Q: What is the target?

A: Ribosome-binding factor A from Flavobacteriales, a protein that helps the small ribosomal subunit mature. The binder is an 87-residue minibinder.

Q: The target sequence is MDSQRQKKVSTLIKKDIGVIIDSFLRNRVFKGVLVSVTKVKTTSDLSQSKVFLSVFPSGKTTELLSFLVKNKFEIKRKFISLVRGQLRVMPEINFLIDDSLDYIEKIENVIKNGGENPIKK

The starting binder is SVRRALRAIRRLLRRLTDPRQRAIAEAFLHALRVLRRQGARSFVIRLTEGVVRFTATADGEPIEIVYLPEDEDAAREVLRLFEEELQ

Computed backbone of the complex, before any changes:
Amino acid sequence: MDSQRQKKVSTLIKKDIGVIIDSFLRNRVFKGVLVSVTKVKTTSDLSQSKVFLSVFPSGKTTELLSFLVKNKFEIKRKFISLVRGQLRVMPEINFLIDDSLDYIEKIENVIKNGGENPIKK
Amino acid sequence: SVRRALRAIRRLLRRLTDPRQRAIAEAFLHALRVLRRQGARSFVIRLTEGVVRFTATADGEPIEIVYLPEDEDAAREVLRLFEEELQ
Repeated sequence: MDSQRQKKVSTLIKKDIGVIIDSFLRNRVFKGVLVSVTKVKTTSDLSQSKVFLSVFPSGKTTELLSFLVKNKFEIKRKFISLVRGQLRVMPEINFLIDDSLDYIEKIENVIKNGGENPIKK
Repeated sequence: SVRRALRAIRRLLRRLTDPRQRAIAEAFLHALRVLRRQGARSFVIRLTEGVVRFTATADGEPIEIVYLPEDEDAAREVLRLFEEELQ
């Protein structure tokens, strides 16, 4: 069970990291990509936060993740600027992929198409 | 509501033929699935300076989804068609 401080940190990250990621993607002319922060988990000592990203289409995931990791220092700096005064200590940010929707989408496509090439039932 | 929006985007996808528009509508479908999985009941879509943003709240938690389409004019048209489908 997360403490109130863990929840506050996670909520701030979830809210503001998406805005910052948007700015970075536009600067590098990333196009045809959708990104969402679906979950943030912060350790009880508030030293680390795992930021889970949903990326669409899934073929863009590796490229986007590499870009975010490469720019992590600047992303963290901009986040600190936005939340100044609300946090005393800034956690280390780690980006992870949430691919749960990719599996669900594959299952839904199979069901709609009859599992195999639909002999058009 | 998100469920109604999911039905609307699926109806739109069944009739779109332009590959650019279809790719954008598929991104909208993915965004709506994220909103649904997160428990959002309502949302706002805004297209500003070439970026489509879906915003919502679920259980007091903010949700933001950012989509950068390859063709802004096509995205604006898909958004218009999607809004018509919701009516």

Where do they meet?

A: The binder's third strand pairs with the target strand running from Gly32 to Ser36, beside the target helix bearing Asp22 and Leu25. The binder's second helix lies over target Phe56 and Leu101. All structures and binding outcomes here are computed, not measured.

Q: Does the variant Arg53His, Leu68Ile, Pro69Gly do anything to binding?

A: Yes, it is predicted to weaken it. On the binder's second strand, Arg53 forms a salt bridge with target Asp22, which histidine scarcely reaches. Ile68 keeps the third strand's backbone hydrogen bonds, and loop position 69 stays marginal. The lost bridge or glycine's flexibility could contribute, but neither is isolated.

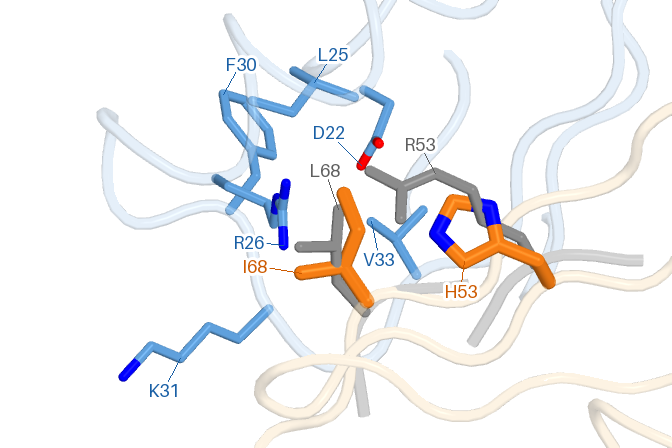
Leu68Ile and Arg53His near target Asp22, Leu25 and Arg26, with old side chains gray, new ones orange and target residues blue. Here and below, any dashes link polar atoms that lie close in one sampled model; the text goes by what most predictions agree on, which may be fewer bonds.

Q: Tell me what Arg10His, Glu49Arg and Leu68Ile do to affinity.

A: They leave predicted affinity about unchanged. Replacing Arg10 in the first helix removes a like charge near target Lys112, while loop residue Arg49 introduces one near target Arg26, so the effects may cancel. Ile68 still rests against target Leu25 and Arg26.

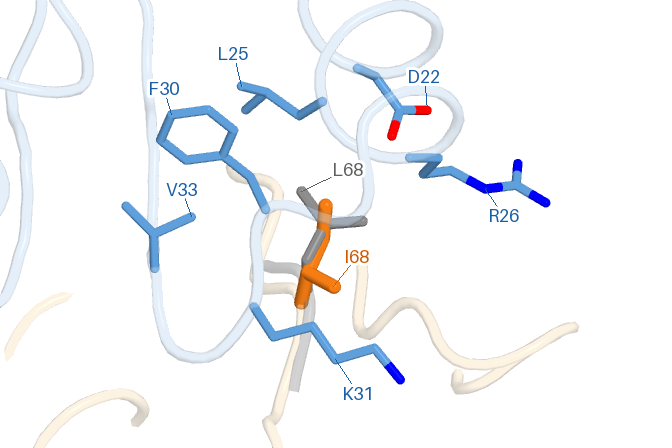
Leu68Ile beside target Leu25, Arg26 and Lys31.

Q: Is it true that Glu49Leu, Leu68Ala and Glu70Ile would leave binding unaffected?

A: Yes, essentially, in the model. Ala68 gives up target Arg26, which Leu49 now touches, but keeps Leu25 and its backbone bonds to target Gly32 and Val33. Loop residue Ile70 retains target Lys31 and loses Gly32. At binder position 68, a large side chain appears optional.

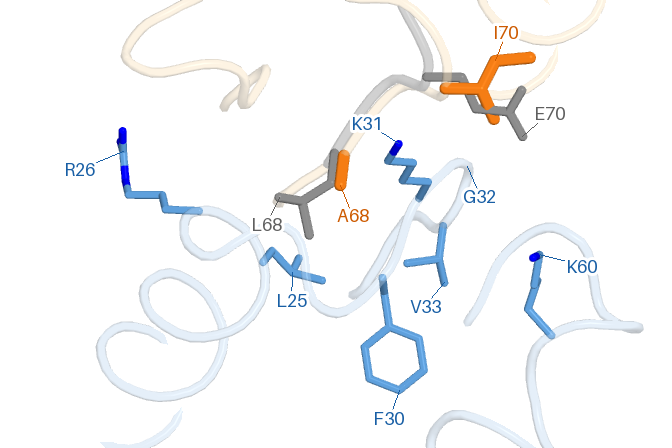
Leu68Ala and Glu70Ile near target Leu25, Arg26 and Lys31.

Q: Is binding better after Glu26Val and Ala27Leu, or not?

A: It is predicted to be worse. Both second-helix positions still touch target Phe56, and Leu27 adds target Leu34. However, binder His30 loses its hydrogen bond to target Ser54 and its contact with Leu101, and binder Arg33 loses its bridge to target Glu105. The helix may sit less well.

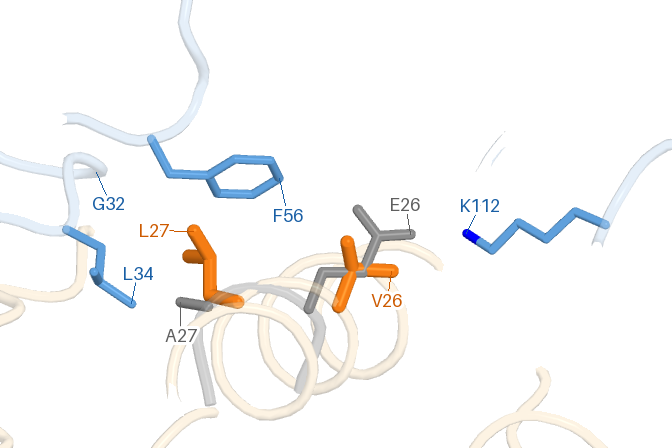
Ala27Leu and Glu26Val near target Leu34 and Phe56.

Q: Does the Val51Gln, Arg53Lys, Pro62Gln variant enhance binding?

A: No, computed binding is about the same. Lys53 drops the bridge to target Asp22, and Gln62 loses proline's contact with target Lys15. Perhaps in compensation, second-strand Gln51 hydrogen-bonds to the Asp22 backbone, and binder Glu61 pairs with target Lys14. The Arg53 bridge is apparently not essential.

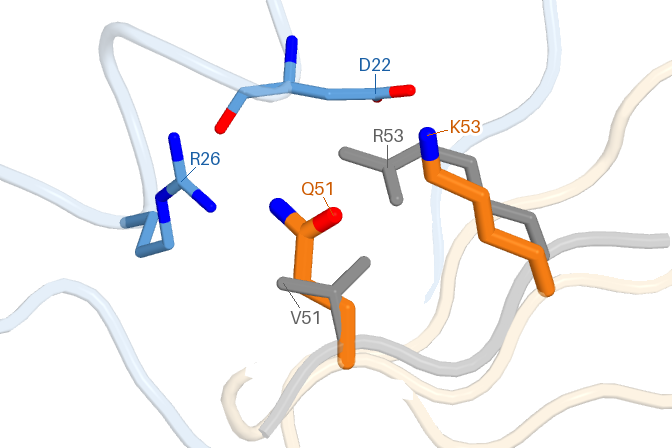
Val51Gln and Arg53Lys beside target Asp22 and Arg26.

Q: Summarise the binding consequence of Ala5Ser, Ile65Val and Val66Leu.

A: Enhanced predicted binding, so this variant becomes the incumbent, the design to beat. Ser5 makes no steady contact, and Val65 touches target Leu34 and Ser36 as isoleucine did. Leu66 keeps its backbone bond to target Val35 and now also nestles against that residue, while binder His30 gains target Leu34. Leucine's longer reach is a plausible cause, though the mutations come together.

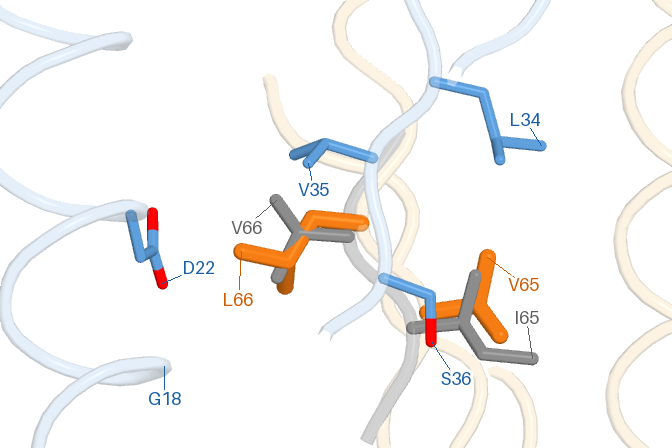
Val66Leu and Ile65Val along target Leu34, Val35 and Ser36.

Q: Do Val65Thr and Leu66Lys do anything to binding?

A: Yes, they weaken it greatly in the prediction. Thr65 hydrogen-bonds to target Ser36, but Lys66 loses both the packing and the backbone bond with target Val35. Although target Asp22 is adjacent, a charge probably suits this partly nonpolar spot poorly.

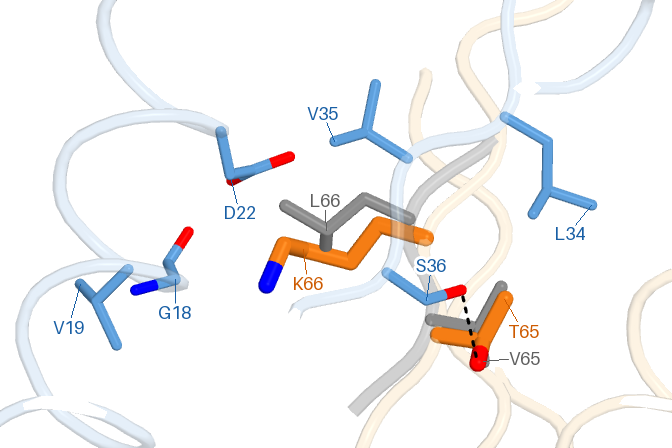
Leu66Lys and Val65Thr near target Asp22, Val35 and Ser36.

Q: What do Arg33Ser, Leu66Ala and Pro69Gly do to affinity?

A: They lower the modelled affinity. Serine is short and uncharged, so the second helix forfeits Arg33's salt bridges to target Glu105 and Glu108 and its contact with Leu101. Ala66 keeps the backbone bond to target Val35 but no longer packs there, and Gly69 stays peripheral. Any of these mutations could contribute.

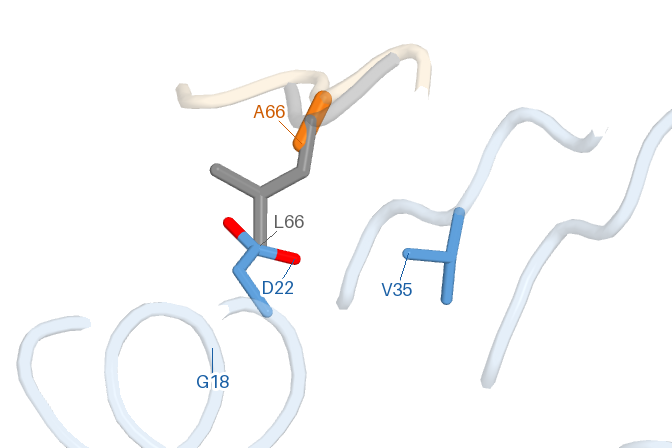
Leu66Ala near target Gly18, Asp22 and Val35.

Q: Would Leu66Phe and Pro69Asp leave binding unaffected?

A: No, binding is expected to drop. Phe66 keeps leucine's contacts and adds target Gly18 and Ile21, while Asp69, like proline, only grazes the target. The contacts don't explain the decline. The ring may fit awkwardly, or proline may help shape the binder's loop.

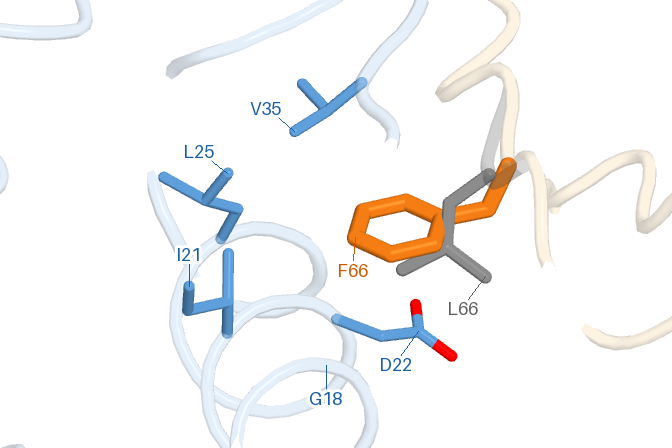
Leu66Phe among target Gly18, Ile21, Asp22 and Val35.

Q: Is binding better after Glu26Arg and Val34Lys?

A: It is far worse, by prediction. Binder Arg26 loses glutamate's contact with target Phe56, as does neighbouring Ala27. Binder Lys34 still touches target Leu101 and hydrogen-bonds to Ser54, while binder His30 loses target Ser54 and Leu34. These long, charged side chains seem to unsettle the second helix.

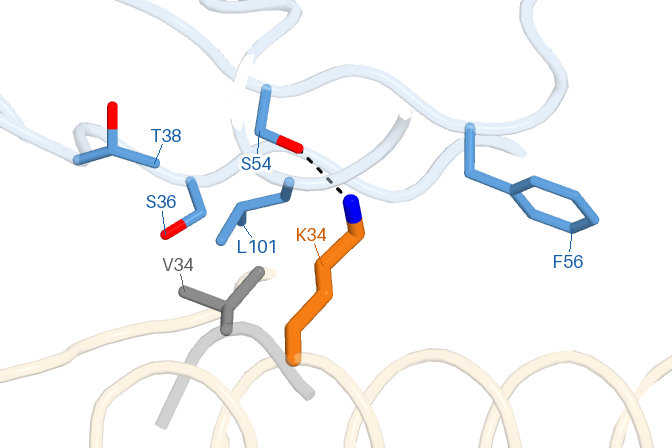
Val34Lys near target Ser54, Phe56 and Leu101.

Q: Does the Val65Ile, Tyr67Trp, Glu70Asp variant enhance binding?

A: No, it sharply reduces computed binding. Ile65 restores the starting residue with the same contacts, and Asp70 trades packing for a hydrogen bond to the target Gly32 backbone. Tyr67 lies along target Gly32, Val33 and Leu34, whereas tryptophan reaches only Leu34, suggesting that the larger ring fits this strand badly.

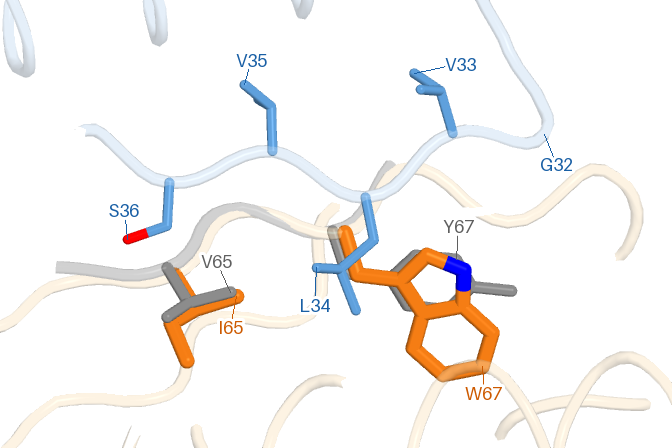
Tyr67Trp and Val65Ile along target Gly32 to Ser36.

Q: Summarise the consequence of Ala31Leu, Arg37His and Leu68Asn.

A: Greatly reduced predicted binding. In the second helix, Leu31 gains little and His37 loses arginine's hydrogen bond to target Ser100. Asn68 leaves target Leu25 and Arg26 and loses the backbone bond to Val33. Alanine and isoleucine both preserve that bond, so a polar side chain here may loosen the strand pairing.

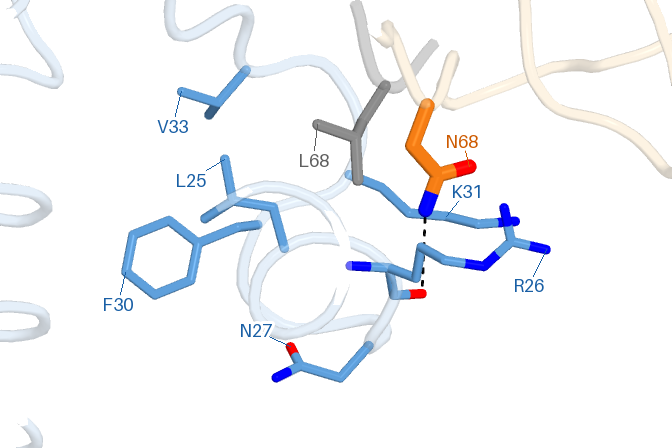
Leu68Asn near target Leu25, Lys31 and Val33.

Q: Do Ala27Leu and Pro62Leu do anything to binding?

A: Not really; the prediction is neutral. Leu27 adds target Leu34 to its Phe56 contact, though binder Glu26 loses Phe56. Leu62 retains the backbone hydrogen bond to target Lys14. Leucine thus seems tolerable at position 27, which casts suspicion on Glu26Val in the earlier pairing.

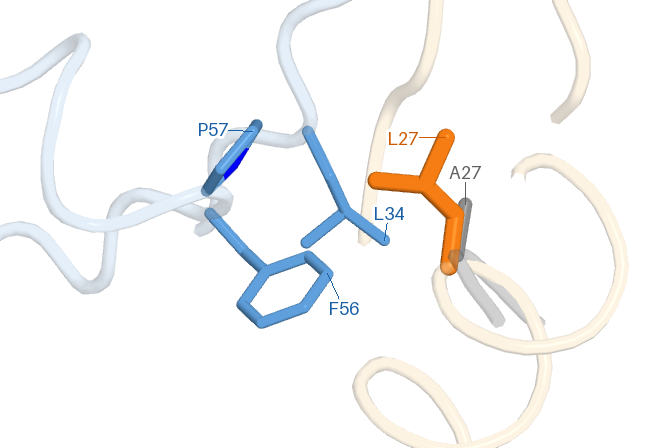
Ala27Leu beside target Leu34 and Phe56.

Q: Tell me what Ala27Leu with Tyr67Asp does to affinity.

A: It lowers predicted affinity steeply. Leu27 still touches target Phe56, but Asp67 only brushes target Val33 and Leu34, and binder His30 loses target Ser54 and Leu101. Since the previous variant tolerates Leu27, the likely cause is putting a small, charged group where tyrosine covers a nonpolar surface.

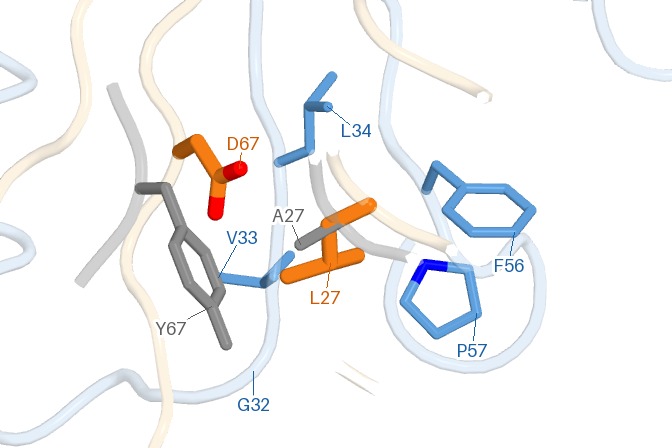
Ala27Leu and Tyr67Asp near target Val33, Leu34 and Phe56.

Q: Is it true that Glu26Phe and Val65Tyr would leave binding unaffected?

A: No, modelled binding falls a long way. Binder Phe26 contacts target Lys112 instead of Phe56. Tyr65 keeps valine's partners, but binder His30 loses target Leu34, Ser54 and Leu101. Either bulky ring might displace the second helix.

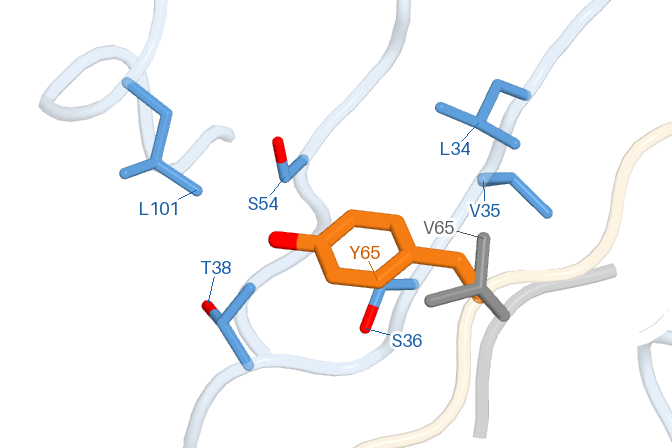
Val65Tyr near target Leu34, Ser36 and Ser54.

Q: Is binding better after Glu64Leu and Leu68Ala, or not?

A: Better, according to the prediction, and this variant becomes the incumbent. On the third strand, Glu64 puts a negative charge near target Asp22. Leucine removes it, touches target Gly18 and keeps the backbone bond to Ser36. Ala68 holds target Leu25 and the strand pairing, while binder Leu66 gains target Ile21. Leu68Ala appears earlier in a neutral variant, so Glu64Leu is the likelier contributor.

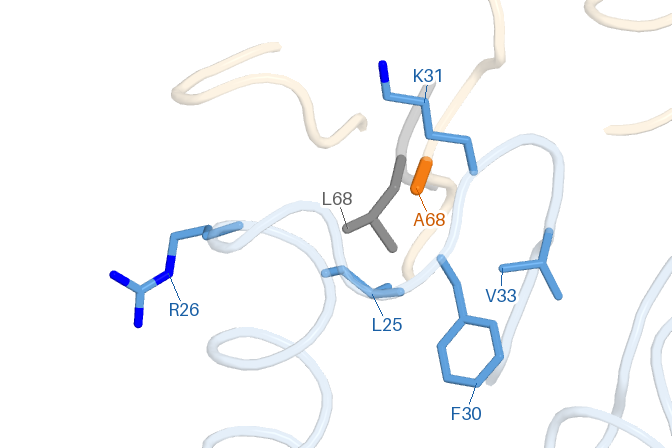
Leu68Ala near target Leu25, Arg26 and Val33.

Q: Does the Arg10Ile, Leu64Val variant enhance binding?

A: No, predicted binding is essentially unaltered, and the incumbent stays. Ile10 loses the bridge that Arg10 now makes to target Glu108, though binder Arg36 forms one instead. Val64 loses target Gly18 but keeps the backbone bond to Ser36. This suggests that shedding the negative charge at position 64 matters more than leucine's extra contact.

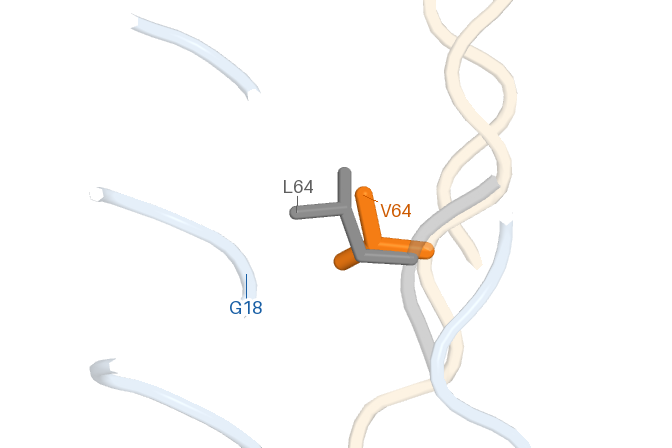
Leu64Val beside target Gly18.

Q: Which design is best overall?

A: The one carrying Ala5Ser, Glu64Leu, Ile65Val, Val66Leu and Leu68Ala. It is predicted to bind far better than the start, with a confidently modelled interface.

Its sequence is SVRRSLRAIRRLLRRLTDPRQRAIAEAFLHALRVLRRQGARSFVIRLTEGVVRFTATADGEPILVLYAPEDEDAAREVLRLFEEELQ

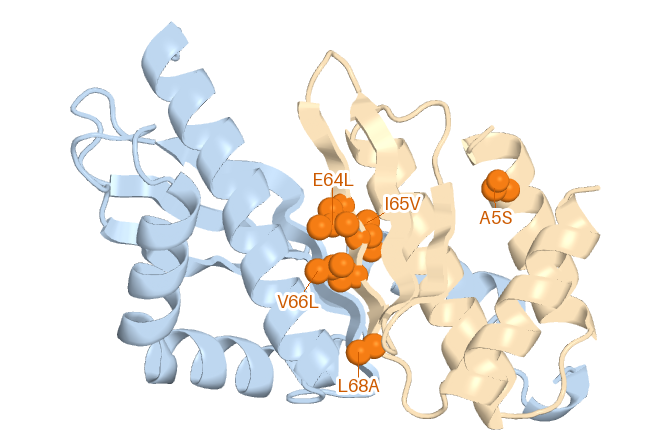
The final complex, with the target pale blue, the binder pale orange and side chains that differ from the start as orange spheres.

Q: What does this target want from a binder?

A: The predictions favor an intact strand pairing, with binder positions 64, 66 and 68 making backbone bonds to target Ser36, Val35, Val33 and Gly32. Along that binder strand they favor an uncharged aliphatic residue at 64, valine at 65, leucine at 66, tyrosine at 67 and a nonpolar residue at 68, where alanine suffices.

On the binder's second helix, they favor keeping Glu26 against target Phe56, His30 against target Ser54, Leu34 and Leu101, and Arg33 paired with target Glu105 and Glu108. Binder positions 10, 49 and 62 appear more forgiving.

They disfavor an acid at binder position 64, lysine at 34 or 66, asparagine at 68, aromatic rings at 65 or 66, and replacing Glu26, Tyr67 or Pro69. Each of these lessons is an inference from mutations made in combination.